# Mutating a minibinder against a DUF5678 domain-containing protein

The target was a DUF5678 domain-containing protein from unclassified Caudoviricetes.

Target sequence: METIFKKERAYFEKKLPEFLKDHRNQIVAIEDEHVIGFFQSMDEALENLIYEMHKKPGTFIVQKVIPLEEELAVVTRVHF

Starting binder sequence: QEFFEEFTEEDAEYFMENPEEGLEAAAKFGEDAFYQVRPILETPASSERSRRARARYIVDAFRRYLEQ

Predicted structure:
Amino acid sequence: METIFKKERAYFEKKLPEFLKDHRNQIVAIEDEHVIGFFQSMDEALENLIYEMHKKPGTFIVQKVIPLEEELAVVTRVHF
Amino acid sequence: QEFFEEFTEEDAEYFMENPEEGLEAAAKFGEDAFYQVRPILETPASSERSRRARARYIVDAFRRYLEQ
């Protein structure tokens, strides 16, 4: 289908207030519309997902659990 | 003869060393691509094994966006 990871991103945004309660600043991995794990760092997440769990890159997203306003501030800060 | 651009691990390594260029490239595919790639590029990998895992993810993500 058309837009890659849009379903997964929408799920992340919907669940983010819940994730922020206990997983702030962690990395969440999402496949389809369910959490496959929480990790302390991006390195831990990708090594675990790819090397240990044998997930295929491109079937999951990894996102930092931070408030959306903090994520948007980063996006708008670094541009020319 | 086929003229074909393909995103490779070498390209992903370049973006990891030049994250602003990687983010700019992702942004050309749209907001979703930017959000997908940014957390992977915002911090350096802590080891060669981790760097390779990031590169594999970046290659696959960009190839999927290019083929869309």

All structures were predicted, and each mutation's effect on binding was computed rather than measured.

## Helices 3 and 4 near target Met42 and Phe5

The first round made Arg54→Tyr in binder helix 4. The arginine lay against the target's Met42 and Leu46 and formed a salt bridge with its Asp43. Predicted affinity rose sharply, and the mutant became the parent sequence. The tyrosine rested on all three residues and hydrogen-bonded to both the side chain and backbone of Asp43, while binder Thr43 reached Met42. An aromatic ring probably covered this hydrophobic patch better than a flexible, charged chain, with the hydroxyl still satisfying the aspartate. The gain came despite the loss of binder Arg38's salt bridge to target Glu71.

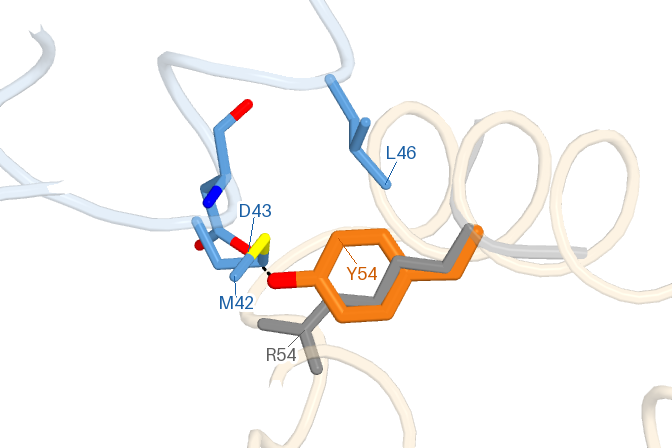
Arg54→Tyr beside target Met42, Asp43 and Leu46, with the old side chain in gray, the new one in orange and target residues in blue. These views use one predicted model apiece and draw its polar contacts as dashes; some don't hold up in repeat predictions, and the text doesn't count them.

Round 2 tried Pro39→Gln in helix 3, where the proline only grazed target Met42, Val62, Gln63 and Lys64. Computed binding went down a long way. The glutamine leaned on Gln63 and hydrogen-bonded to the backbone of Lys64, but binder Ile40 left Met42 and Val62, and binder Tyr35 lost a backbone hydrogen bond with Gln63. The longer side chain seemed to have made its own contacts at its neighbors' expense.

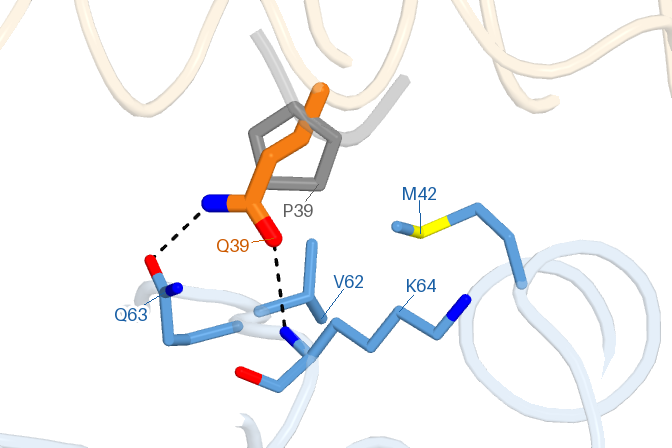
Pro39→Gln with target Met42, Val62, Gln63 and Lys64.

Next came Gln36→Asn, shortening a helix 3 residue that sat against target Phe5. The mutation was predicted to be neutral, and the parent sequence was kept. Asparagine still reached Phe5, so either amide apparently sufficed.

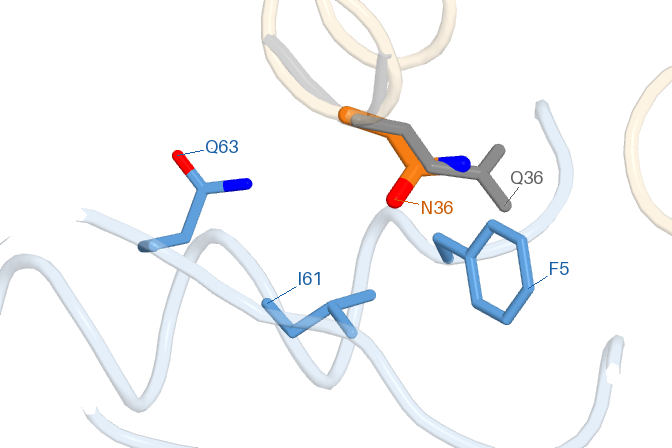
Gln36→Asn with target Phe5, Ile61 and Gln63.

## Helix 2, the start of helix 3 and the target's termini

In round 4, Ala27→Val enlarged a helix 2 residue that just brushed target Val78. Predicted affinity was much lower. The valine found no lasting contact with the target, and binder Tyr57 slipped off target Pro57, although Arg38 regained its salt bridge. A β-branched side chain may have fitted poorly into the binder's own helical packing.

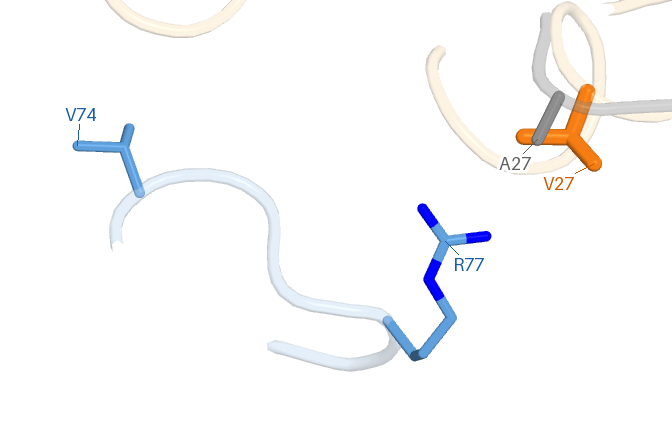
Ala27→Val with target Val74 and Arg77.

Lys28→Phe changed the adjacent binder residue, which had no consistent contact with the target. This was predicted to be deleterious. The phenylalanine did not engage the target either, and in helix 4, Tyr57 and Asp60 lost hydrogen bonds to the backbone of target Phe60 and Gly58. The contacts did not reveal how the effect traveled that far.

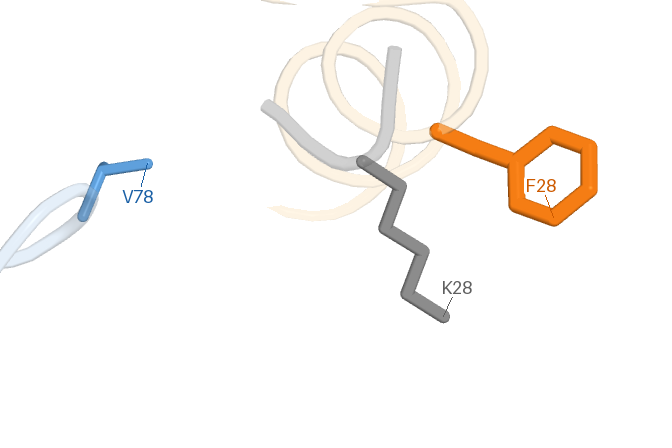
Lys28→Phe with target Val78.

Round 6 introduced Phe29→Val, also in helix 2, where the ring had only a glancing contact with target Thr3. Predicted affinity fell steeply. The valine stayed clear of the target, binder Ile40 lost target Val62, and binder Tyr57 came away from target Pro57 and shifted its hydrogen bond from Phe60 to Val62. The ring may have helped hold the binder's helices in position.

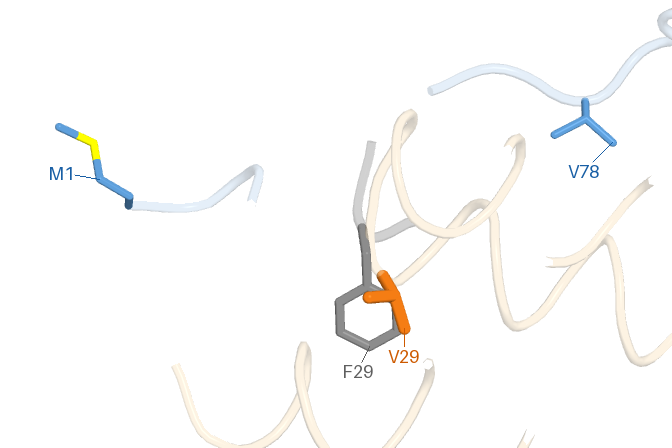
Phe29→Val with target Met1 and Val78.

Phe29→Leu then put a different aliphatic residue in place of that ring near target Thr3. Computed binding went down, though less than with valine. Leucine also made no sustained target contact, while binder Tyr65 and Gln68 settled against target Ile4. The order of phenylalanine, leucine, then valine suggested that bulk mattered here, perhaps for the binder's own fold.

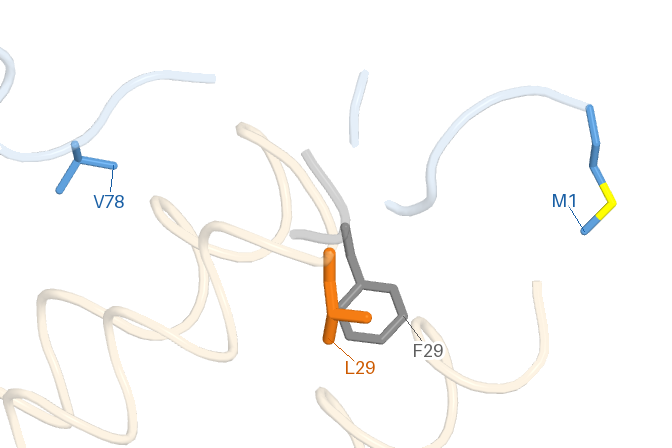
Phe29→Leu with target Met1 and Val78.

Round 8 made Asp32→Gly early in helix 3, removing a side chain that hydrogen-bonded to target Thr3 and lay against Lys6. Predicted affinity was higher, and this design, carrying Gly32 and Tyr54, became the parent sequence. The glycine only skimmed target Ile4 and Phe5, but binder Ala33 now met Ile4, Gln36 met Ile61 and Arg38 met Glu71. Removing the carboxylate probably let the helix sit more snugly against the target's hydrophobic N-terminal segment.

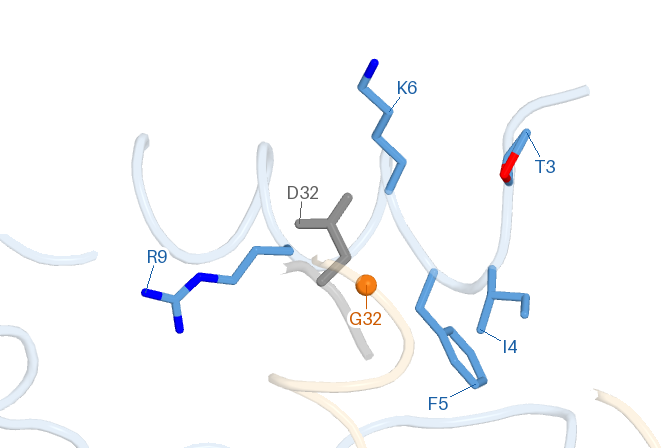
Asp32→Gly with target Thr3, Ile4, Phe5, Lys6 and Arg9.

## Helix 4 near target Leu46 and Ile50

Tyr57→Gln replaced a binder ring that nestled among target Leu46, Pro57 and Phe60 and hydrogen-bonded to the Phe60 backbone. The mutation was predicted to be strongly deleterious. Glutamine kept that bond, added one to the backbone of Gly58 and still touched Leu46 and Phe60, but it no longer reached Pro57. Binder Ile40 also lost target Met42. Extra hydrogen bonding apparently could not replace a broad aromatic surface in this hydrophobic site.

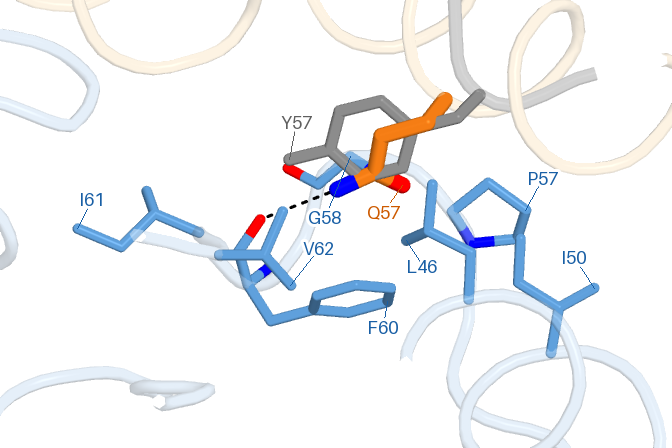
Tyr57→Gln with target Leu46, Ile50, Pro57, Gly58, Phe60, Ile61 and Val62.

Round 10 reversed a charge with Arg56→Asp, at a position where the arginine lay along target Ile50. Computed binding held about level, and the parent sequence stayed. The aspartate hydrogen-bonded to target Tyr51 and binder Tyr57 took over the Ile50 contact, while binder Arg49 lost its backbone hydrogen bond with Tyr51. These exchanges seemed to cancel out.

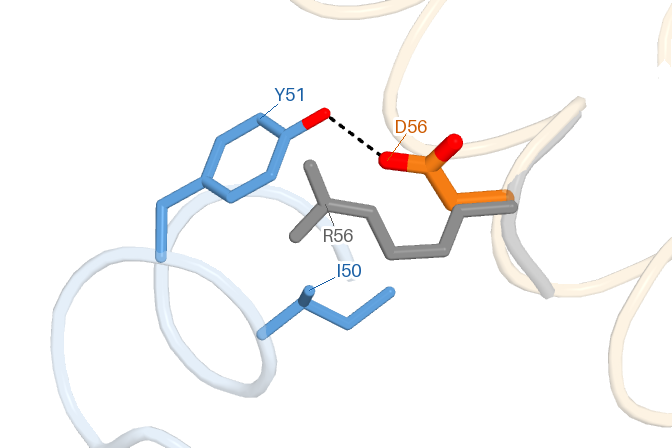
Arg56→Asp with target Ile50 and Tyr51.

## Helix 3 and the target's C-terminal region

Phe34→Lys altered a helix 3 residue whose ring rested on target Val78 and Phe80. Predicted affinity dropped markedly. The lysine made no stable contact with the target, and binder Glu31 lost Phe80 as well. A charged, flexible chain was probably a poor partner for these nonpolar residues, loosening the binder's hold on the target's tail.

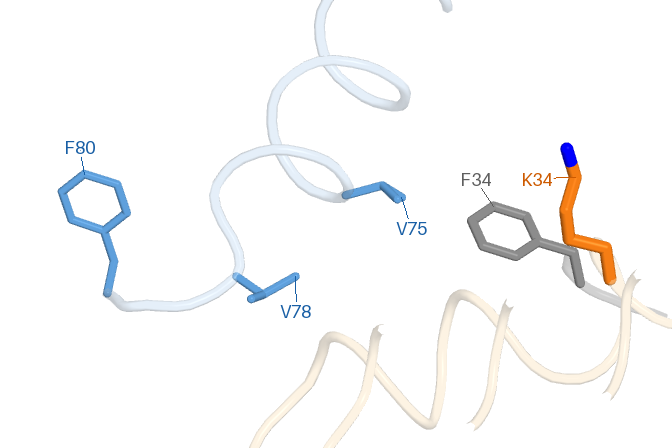
Phe34→Lys with target Val75, Val78 and Phe80.

One helical turn along, Arg38→His changed the residue that lay against target Glu71 and formed a salt bridge with it. Computed binding went down substantially. Histidine hydrogen-bonded to Glu71 and touched Val75, but the salt bridge was gone, as were binder Ala33's contact with Ile4 and binder Tyr57's bond to Phe60. A shorter, mostly uncharged side chain likely complemented the glutamate less well.

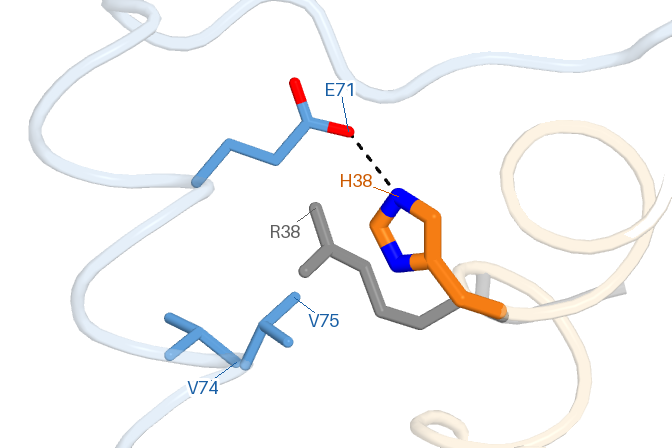
Arg38→His with target Glu71, Val74 and Val75.

## The middle of the interface and its flanks

Round 13 repeated Pro39→Gln, now with Gly32 present; the proline still lay only lightly against target Met42, Val62, Gln63 and Lys64. Predicted affinity was again far lower. Glutamine made the same contacts with Gln63 and Lys64 as before, and binder Tyr35 again lost its backbone hydrogen bond with Gln63. That recurring loss suggested that the compact proline helped seat helix 3 against the target's strand.

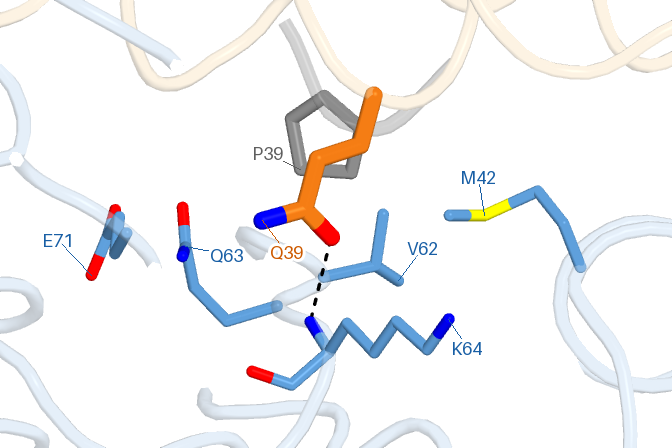
Pro39→Gln with target Met42, Val62, Gln63, Lys64 and Glu71.

In helix 4, Arg52→Met took the charge off a residue in marginal contact with target Tyr51. Predicted affinity fell. Methionine was just as loosely engaged with Tyr51 and nothing else shifted, so the contacts left this result unexplained.

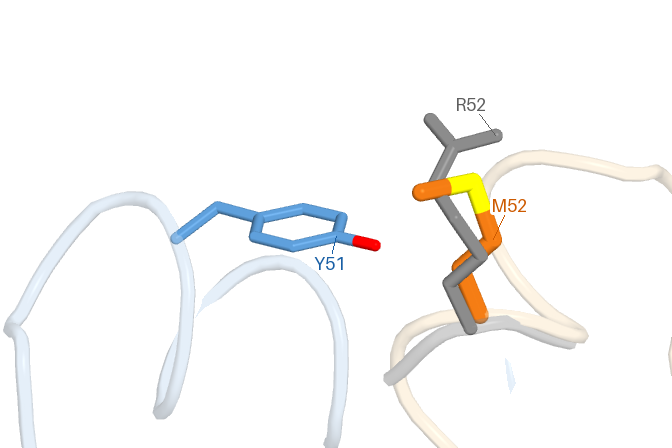
Arg52→Met with target Tyr51.

Thr43→Phe enlarged a residue in the binder loop between helices 3 and 4, where the threonine touched target Met42. The predicted effect was heavily deleterious. The ring reached both Met42 and Lys64, but binder Ile40 lost target Val62 and binder Tyr54 no longer lay against target Asp43. The added bulk probably wedged these neighbors out of position.

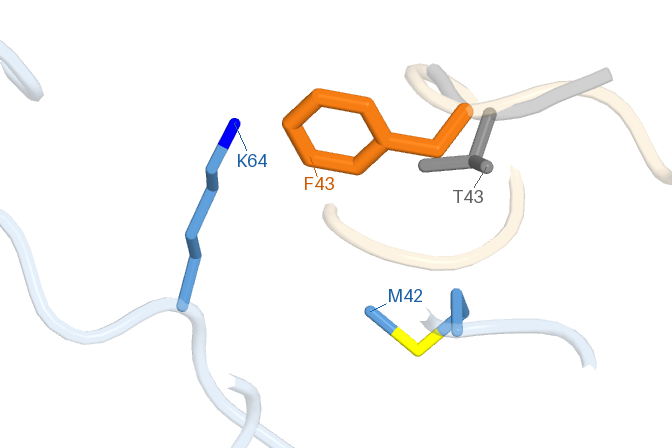
Thr43→Phe with target Met42 and Lys64.

Round 16 made Tyr35→Asn in helix 3, where the tyrosine lay against target Arg9 and had a backbone hydrogen bond with Gln63. Computed binding went down by a wide margin. Asparagine retained both interactions, though binder Ala33 lost target Ile4 and binder Tyr57 lost target Pro57. The contacts explained this only partly; the small amide presumably offered Arg9 much less surface than the ring had.

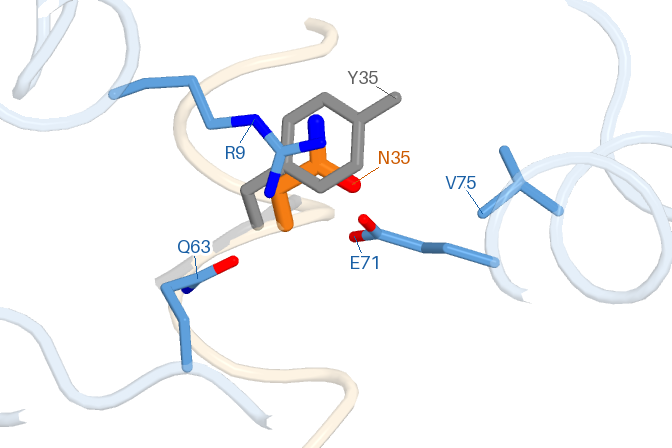
Tyr35→Asn with target Arg9, Gln63, Glu71 and Val75.

## The complex and the target's preferences

The best design carried Asp32→Gly/Arg54→Tyr. Its predicted affinity was far higher than that of the starting binder, and its interface was modelled with confidence.

Final binder sequence: QEFFEEFTEEDAEYFMENPEEGLEAAAKFGEGAFYQVRPILETPASSERSRRAYARYIVDAFRRYLEQ

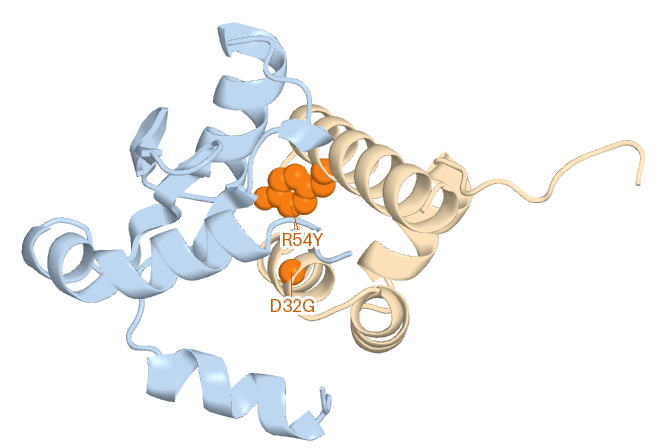
The whole final complex, with the target in pale blue, the binder in pale orange and the side chains that differ from the start as orange spheres.

The predictions favored a binder that presented aromatic side chains from helices 3 and 4. Tyr54 covered target Met42 and Leu46 while hydrogen-bonding to Asp43, and Tyr57 filled the site formed by target Leu46, Pro57 and Phe60. Phe34 held the target's Val78 and Phe80, and Tyr35 met its Arg9. Charge was preferred at binder position 38, as an arginine facing target Glu71. Binder Ile40 against target Met42, Leu46 and Val62, and the polar contacts of binder Ser46, Arg49 and Ser50 around target Asp43 and Glu47, also carried the modelled interface, though none was mutated.

Compact residues were favored at binder positions 27, 32, 39 and 43, namely alanine, glycine, proline and threonine. Position 36 accepted either amide, and position 56 either arginine or aspartate. The predictions argued against swapping the interface aromatics for polar residues, shrinking Phe29, or replacing Lys28 or Arg52 with the hydrophobic residues tried, even though those last three positions had little or no target contact. They also argued against longer side chains that won a contact of their own while displacing their neighbors.